# Swaps in a minibinder against a bacterial MarR family regulator

The target is a bacterial MarR family transcriptional regulator, or possibly one domain of it.

Target sequence: MPAKHTAPAIEIQRAYDSKPGGTAYRVLVDRFWPRGLRKADLQPDAWARDLAPTSALIKWFGHQPDRWAEFRERYMDELSAPESKDALAGLLAAAEGRDVILLYGARDDEHNQAVVLREVLQGIKGQGAGKAARAKK

Starting binder sequence: GLSLLERYDALDPAGRRRFRRRFRRIVRAAQEAIRDEPLPDDLAYYEALVDRAKDALGVPDSIDERAEAVSRLMYDDDEDDQ

Modelled complex:
Amino acid sequence: MPAKHTAPAIEIQRAYDSKPGGTAYRVLVDRFWPRGLRKADLQPDAWARDLAPTSALIKWFGHQPDRWAEFRERYMDELSAPESKDALAGLLAAAEGRDVILLYGARDDEHNQAVVLREVLQGIKGQGAGKAARAKK
Amino acid sequence: GLSLLERYDALDPAGRRRFRRRFRRIVRAAQEAIRDEPLPDDLAYYEALVDRAKDALGVPDSIDERAEAVSRLMYDDDEDDQ
């Protein structure tokens, strides 16, 4: 019985509140570097700007919560492209089994791209676990 | 024509380092000019930087392409230090 050979945790943190140090793989997932944040203060392990929403989608969304459901669907569509799937797999591989922290700049901690990206990455891991559970019947 | 990032990416590593130094000097002056403007988000911030620096940059790009280019070139110097 597989006990606690768990996949690494995937968390999100606002970049302005995040501190370097520790053992997690910290990835900035904004398309634009958060204004006023010094590189020496953030120190991400990677800047995955190609996984961030396109500038057009960011502009259309405009941080309007009423558009969240459609933003989520359109961003998931962007992430379904082959090059994005390769980048998602590359992110998990680069983490080398560490916990992952997705860093974002937005003030809204419920309606931002990191929320969606966490769900997508967790879905990739959970498909293997769900498959094992169904095979038990 | 080639976009700002396309011209940048075509340079060799030494050319990219020289370009970044000059580019950052231009953008830092623009940052000072807009330091106190109430801008709502990062896209608006980088668009305002482009508006202030576009003549010195000399590139007729779309505003969205220039905003992304400014952000990348200000913070992307680790690529060439390998």

All structures and outcomes here are computed, so what is said about binding is prediction, not measurement.

## Trial 1: Glu68Gln

The first parent, or best design so far, is the starting binder. Its Glu68, in the fourth helix, has no lasting contact with the target. Glu68Gln scores about level with the parent and is not kept. The glutamine only grazes the target's Arg49, so removing the charge seems to matter little in this pose.

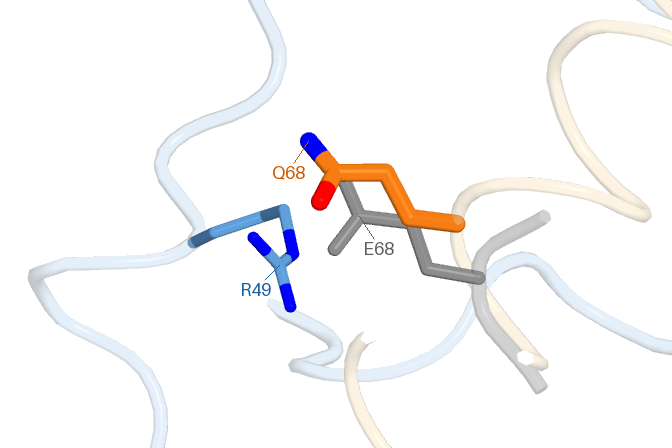
Glu68Gln near the target's Arg49, with the old binder laid onto the new pose, the old side chain in gray, the new one in orange and the target residue in blue. Dashes in these pictures mark polar contacts in a single prediction; a bond that most other predictions lack is treated as absent in the text.

## Trial 2: Arg72Asp

Arg72Asp reverses a charge in the binder's fourth helix, where the arginine does not consistently reach the target. The variant scores far below the parent and is dropped. It yields no reliable pose, so there are no contacts to interpret. Aspartate is short and a poor helix former, which may unsettle this stretch.

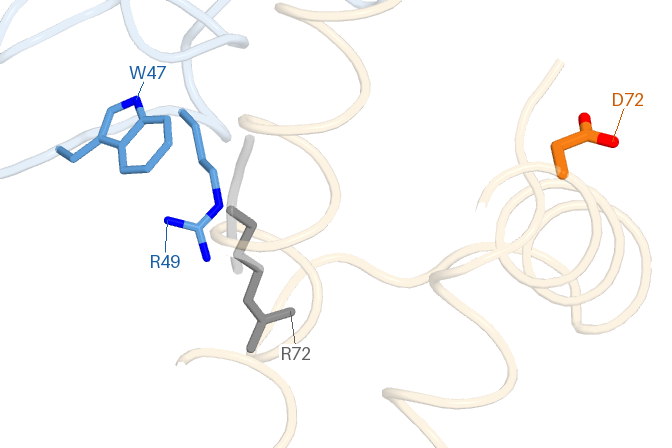
Arg72Asp beside the target's Trp47 and Arg49, with the variant laid onto the parent's pose.

## Trial 3: Arg7Leu/Ala67Pro

The binder's Arg7, in the first helix, makes no regular target contact, while Ala67, in the fourth, rests against the target's Phe32. Arg7Leu/Ala67Pro scores far above the parent and takes its place.

Leu7 also stays off the target, and Pro67 keeps the contact with Phe32. Elsewhere, the backbone of the binder's Ile34, Arg35 and Glu37 now hydrogen-bonds to the target's Arg35. Proline may stiffen its end of the helix while offering a nonpolar ring to Phe32, and leucine may steady the fold, but neither swap can be credited alone.

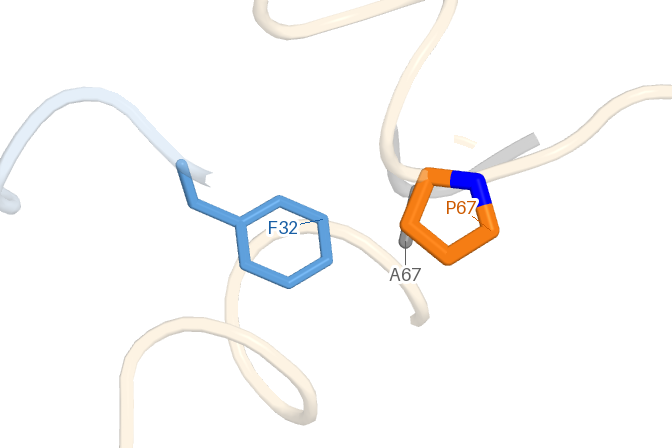
Ala67Pro against the target's Phe32.

## Trial 4: Arg72Glu

In the new parent, the binder's Arg72 lies against the target's Arg49, bringing positive charges together. With Arg72Glu the score is essentially unchanged, and the parent stays.

Glu72 keeps the contact and forms a salt bridge with Arg49. Meanwhile, the target's Arg35 trades its bonds to binder residues 34, 35 and 37 for the backbone of Leu39 and Asp41 and a salt bridge with Asp42. Gains and losses may cancel. Glutamate suits a helix better than aspartate, although the two were tried on different parents.

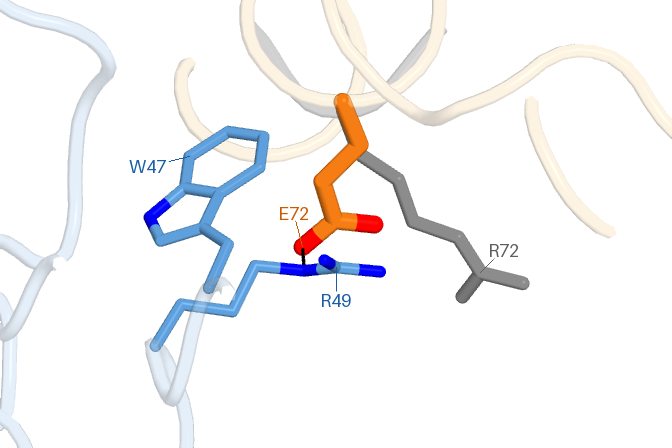
Arg72Glu beside the target's Trp47 and Arg49.

## Trial 5: Tyr75Phe

Tyr75, in the binder's fourth helix, nestles against the target's Trp33 and Trp47, and its backbone hydrogen-bonds to the target's Lys39. Tyr75Phe, which removes only the hydroxyl, scores far below the parent and is discarded.

Phe75 keeps Trp33 and the backbone bond but loses Trp47. Binder residues 34, 35 and 37 also release the target's Arg35. The tyrosine's polar tip may help seat the ring across both tryptophans.

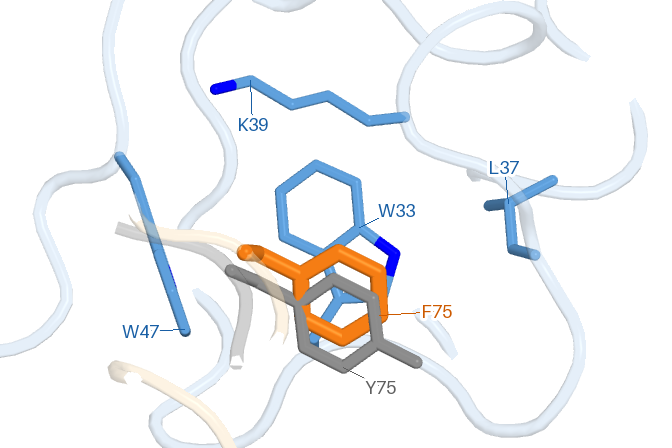
Tyr75Phe among the target's Trp33, Leu37, Lys39 and Trp47.

## Trial 6: Tyr75Lys

Tyr75Lys puts a flexible, positive side chain where the binder's tyrosine meets the target's Trp33, Trp47 and Lys39. This variant scores far below the parent, so tyrosine remains.

Lys75 still reaches both tryptophans, but it loses the backbone bond and sets its charge beside the target's Lys39. The bonds from binder residues 34, 35 and 37 to the target's Arg35 disappear. New contacts, including a salt bridge from the binder's Glu68 to the target's Arg31, do not compensate. Repulsion and the missing ring probably both contribute.

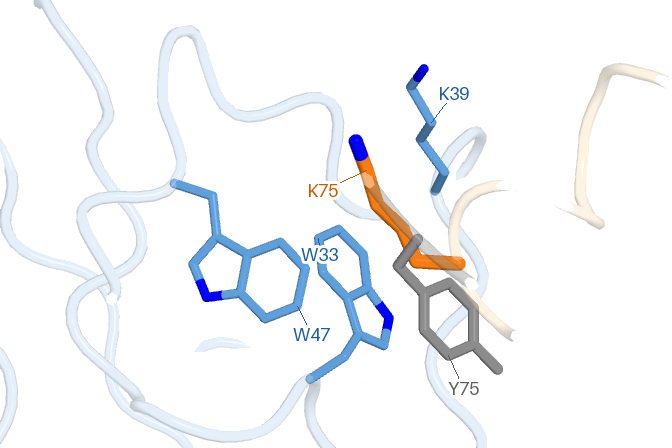
Tyr75Lys among the target's Trp33, Lys39 and Trp47.

## Trial 7: Leu39Val/Arg72Tyr

The binder's Leu39, in the loop before the third helix, only brushes the target's Arg35, and Arg72 lies along the target's Arg49. Leu39Val/Arg72Tyr scores far below the parent, and neither swap is kept.

Val39 brushes Arg35 as before. Tyr72 sits against Arg49 without the charge conflict, but the binder's Asp76 loses its salt bridge to that arginine. The bulky ring could be disturbing this area, or the branched valine could be straining the loop; the trial cannot separate them.

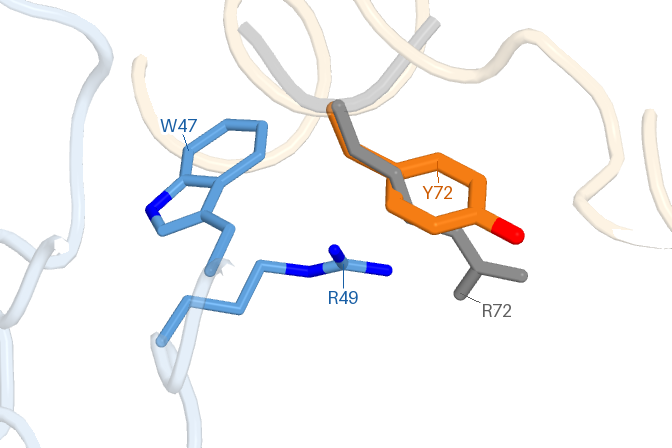
Arg72Tyr beside the target's Trp47 and Arg49.

## Trial 8: Asp77Ser

Asp77, in the binder's tail after the fourth helix, forms a salt bridge with the target's Lys39. Asp77Ser scores below the parent and is set aside. The small, neutral serine makes only glancing contact with Lys39. No other contact changes, so the lost charge pair is the likely cause.

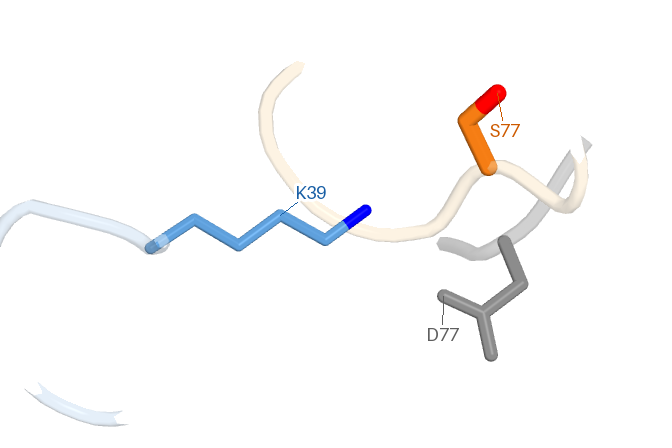
Asp77Ser next to the target's Lys39.

## Trial 9: Asp41Glu

The binder's Asp41, just before the third helix, leans on the target's His63. Asp41Glu keeps the charge and adds a methylene. Its score falls far below the parent's, and aspartate stays.

Glu41 still touches His63, but the target's Arg35 exchanges the backbone of binder residues 34, 35 and 37 for that of Leu39. Aspartate often caps the start of a helix, and the longer glutamate may hold this junction less well.

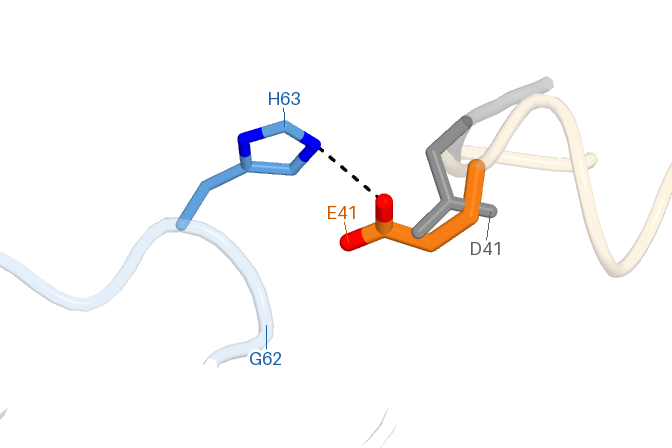
Asp41Glu near the target's Gly62 and His63.

## Trial 10: Pro67Ile/Glu68Lys

The binder's Pro67 touches the target's Phe32. In this parent, its neighbor Glu68 lies against the target's Arg31 and Phe32 and hydrogen-bonds to Ser55. Pro67Ile/Glu68Lys scores far below the parent and is not carried forward.

Ile67 still meets Phe32, but Lys68 comes away from the target. The binder's Ser71 loses Phe32, and its Ile34 and Glu37 release the target's Arg35, although its Asp41 gains a hydrogen bond to the target's His63. A positive charge plausibly fits poorly near Arg31, but losing the proline may matter too.

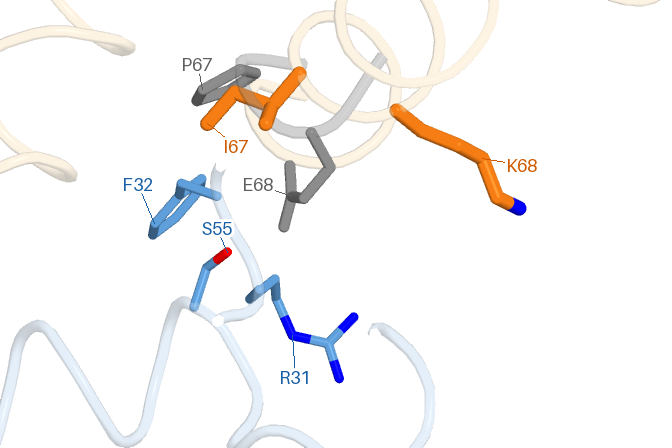
Pro67Ile/Glu68Lys near the target's Arg31, Phe32 and Ser55.

## Trial 11: Asp76Gln

Asp76, just past the binder's fourth helix, makes a salt bridge with the target's Arg49. Asp76Gln scores above the parent and becomes the new one.

The salt bridge is gone, and the backbone of Gln76 instead hydrogen-bonds to the target's Lys39. A neutral residue may let the tail settle toward that lysine. The bridge to Arg49 appears dispensable, so its loss alone is unlikely to explain trial 7.

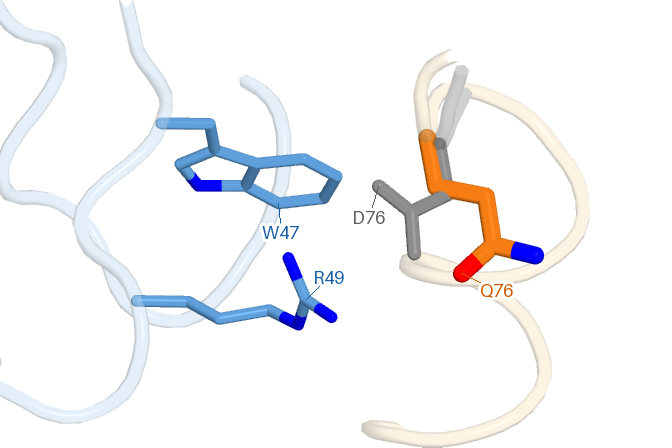
Asp76Gln near the target's Trp47 and Arg49.

## Trial 12: Asp42Asn

Asp42, at the start of the binder's third helix, touches the target's Pro34 and hydrogen-bonds to the backbone of the target's Arg35. It also lies near the target's negative Asp30. Asp42Asn scores on a par with the parent, which is retained.

Asn42 keeps both contacts and removes the charge conflict. That repulsion seems to cost little, or is perhaps offset by attraction to the target's nearby Arg35.

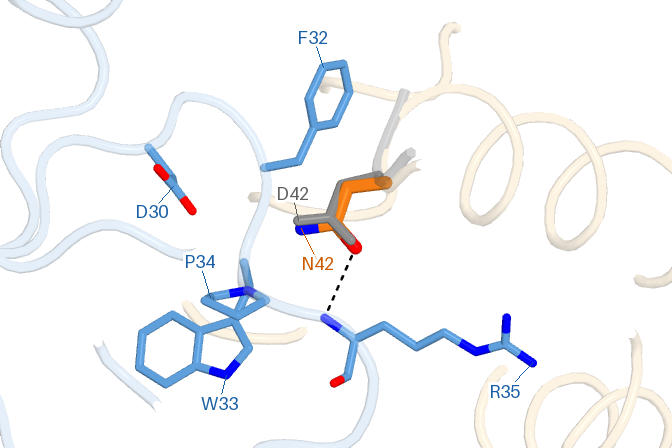
Asp42Asn among the target's Asp30, Phe32, Trp33, Pro34 and Arg35.

## Trial 13: Tyr46Glu

Tyr46, in the binder's third helix, presses against the target's Phe32 and Trp33 and hydrogen-bonds to the Trp33 backbone. The Tyr46Glu variant scores far below the parent and is dropped.

Glu46 retains only Phe32. The binder's Gln76 also loses its bond to the target's Lys39, while Gln76 and Ser71 pick up the target's Trp47. A carboxylate is probably a poor match for this aromatic patch, where tyrosine supplies both a broad ring and a hydrogen bond donor.

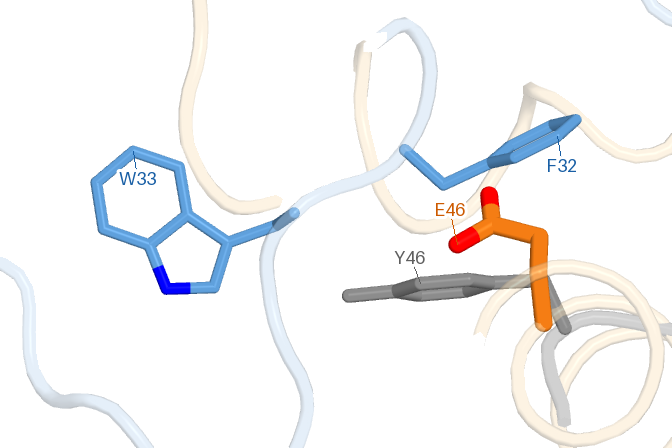
Tyr46Glu against the target's Phe32 and Trp33.

## Trial 14: Glu65Val

Glu65 sits in the binder's loop leading into the fourth helix and has no persistent target contact. Glu65Val scores above the parent and replaces it. Val65 does not engage the target either, so contacts do not explain the gain. An indirect effect on loop shape or on the binder's charge is possible.

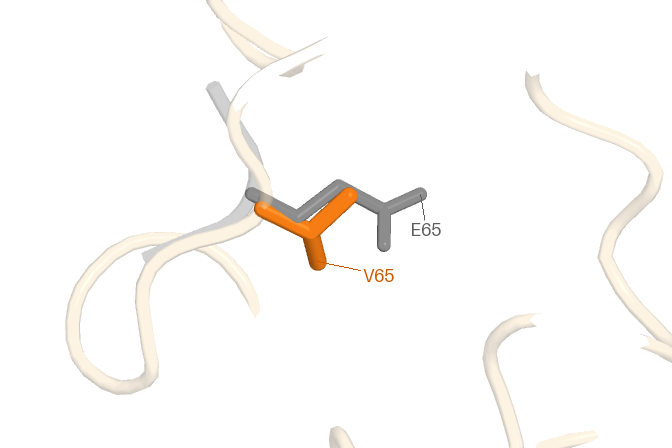
Glu65Val, with no target residue close enough to be drawn.

## Trial 15: Leu39Tyr/Glu68Phe

Leu39Tyr/Glu68Phe introduces aromatic rings at two binder positions. Leu39 skims the target's Arg35, while Glu68 contacts the target's Arg31, Phe32 and Ser55. The pair scores far below the parent and is discarded.

No dependable pose emerges. Phenylalanine cannot reproduce the glutamate's hydrogen bond to Ser55, and either ring might crowd its site, but the responsible swap is unknown.

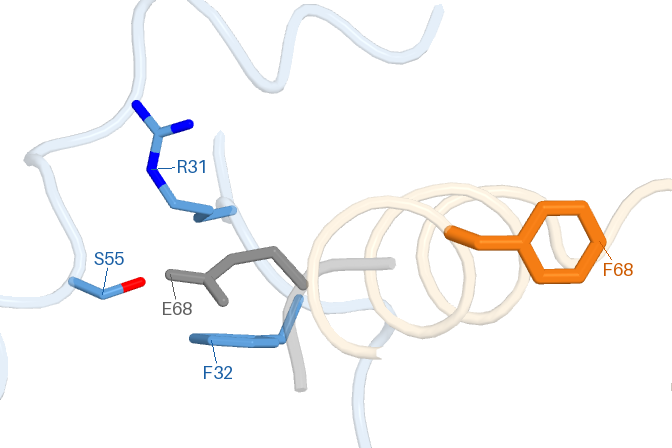
Glu68Phe near the target's Arg31, Phe32 and Ser55, with the variant laid onto the parent's pose.

## Trial 16: Leu39Lys

Leu39Lys changes only the binder's loop leucine, which makes light contact with the target's Arg35. The score comes in below the parent's, and leucine stays.

The target's Arg35 now bonds to the backbone of the binder's new lysine and forms a salt bridge with Asp42, giving up binder residues 34, 35 and 37. A similar rearrangement was neutral in trial 4, so it may not be the whole cause. Leucine may help shape the loop, which would fit the results of the paired valine and tyrosine swaps too.

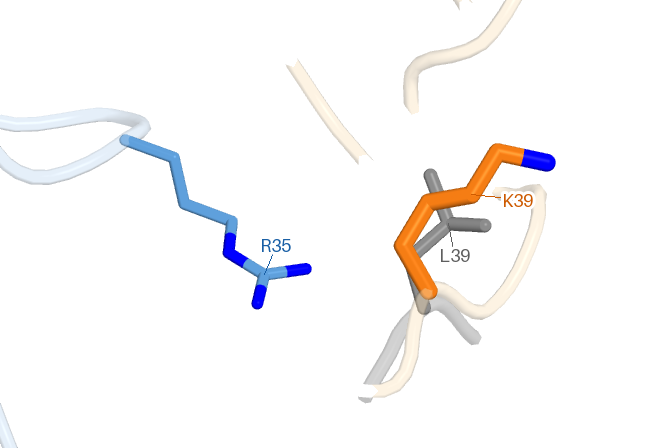
Leu39Lys beside the target's Arg35.

## Trial 17: Leu43Trp

The binder's Leu43, in the third helix, fits against the target's Phe32 and Lys59. Leu43Trp scores below the parent and is not kept. Trp43 preserves both contacts and also reaches the target's Ser55. The added contact does not account for the drop, though the large ring may fit less comfortably than leucine.

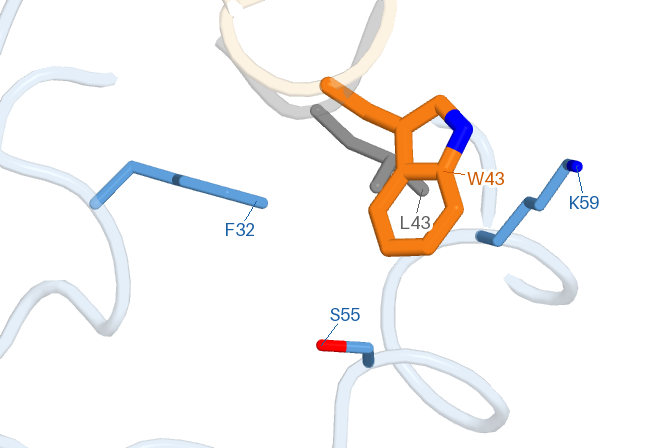
Leu43Trp among the target's Phe32, Ser55 and Lys59.

## Trial 18: Tyr75Gln

Tyr75Gln places a neutral amide where the binder's tyrosine touches the target's Trp33 and Trp47 and bonds through its backbone to Lys39. It scores below the parent, which remains in place.

Gln75 touches both tryptophans but loses the bond to Lys39. Binder residues 34, 35 and 37 again release the target's Arg35, while the binder's Asp41 and Leu43 gain contacts with the target's His63 and Ile58, respectively. Together with the phenylalanine and lysine results, this suggests that the site favors a ring and a neutral polar tip combined.

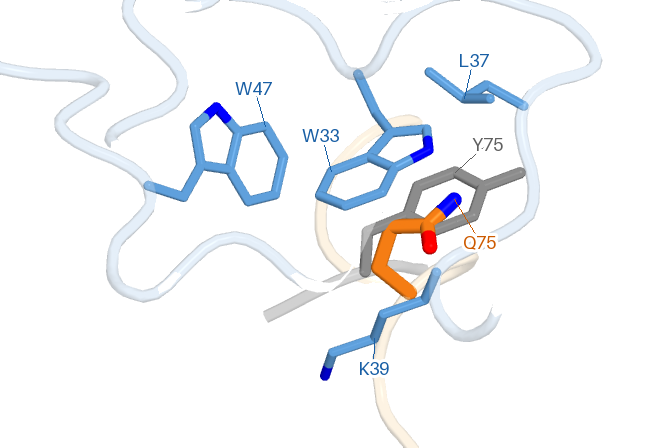
Tyr75Gln among the target's Trp33, Leu37, Lys39 and Trp47.

## Trial 19: Tyr45Trp

Tyr45, in the binder's third helix, lies against the target's Arg35. Tyr45Trp gives a score below the parent's and is set aside.

Trp45 still contacts that arginine, which loses the backbone of the binder's Ile34 and Arg35 and gains that of Leu39. Both rings can pair with a positive side chain, but the larger one may nudge the arginine out of position.

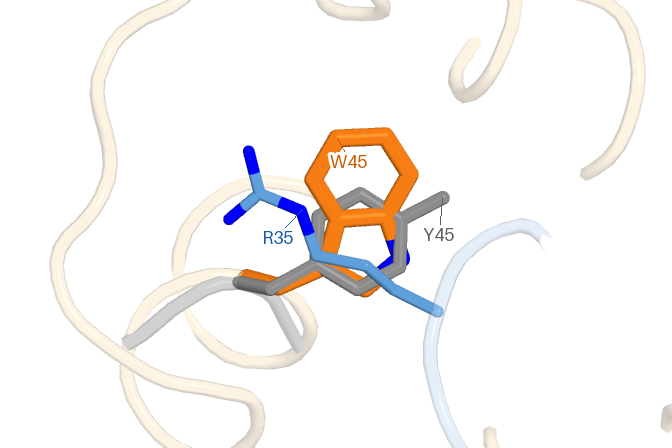
Tyr45Trp against the target's Arg35.

## The final design

The best design carries Arg7Leu/Glu65Val/Ala67Pro/Asp76Gln. It scores far above the starting binder, and its interface is predicted with confidence.

Final binder sequence: GLSLLELYDALDPAGRRRFRRRFRRIVRAAQEAIRDEPLPDDLAYYEALVDRAKDALGVPDSIDVRPEAVSRLMYQDDEDDQ

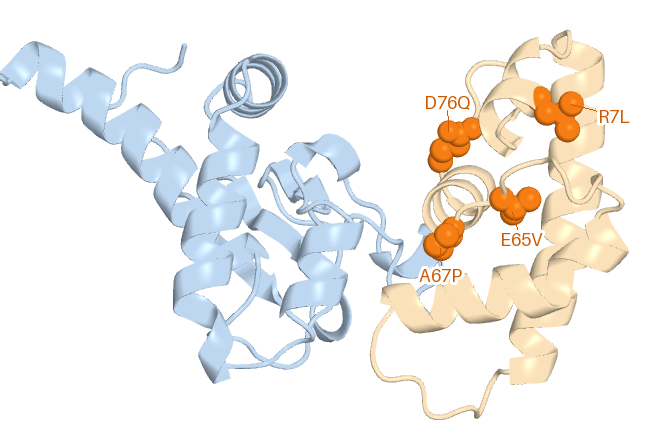
The whole final complex, with the target in pale blue, the binder in pale orange and the side chains that differ from the start as orange spheres.

## What the predictions favor against this target

The predictions favor covering the target's Phe32 and Trp33 with the binder's third and fourth helices. Binder positions 46 and 75 do best with tyrosine, which combines a ring with a polar tip, and position 43 prefers leucine to tryptophan. Pro67, Glu68 and Ser71 also surround Phe32. Proline's own contribution is not isolated, and replacing the engaged Glu68 with lysine or phenylalanine scores poorly, though only in paired swaps.

The target's Arg35 is best served by the backbone of binder residues 34, 35 and 37, with Tyr45 alongside and Leu39 and the short Asp41 in the adjoining loop. Many lower-scoring variants disturb this arrangement. Position 42 accepts aspartate or asparagine.

The target's Lys39 favors an acid at binder position 77, with neutral glutamine preferred at 76. Salt bridges to the target's Arg49 bring no net predicted benefit, and position 72 accepts arginine or glutamate. Away from the interface, the favored design has Val65 and Leu7, the latter tested only alongside Pro67.

The predictions argue against replacing either central tyrosine, enlarging residues 41, 43 or 45, putting lysine at binder position 39 or aspartate at 72, and removing the charge at 77.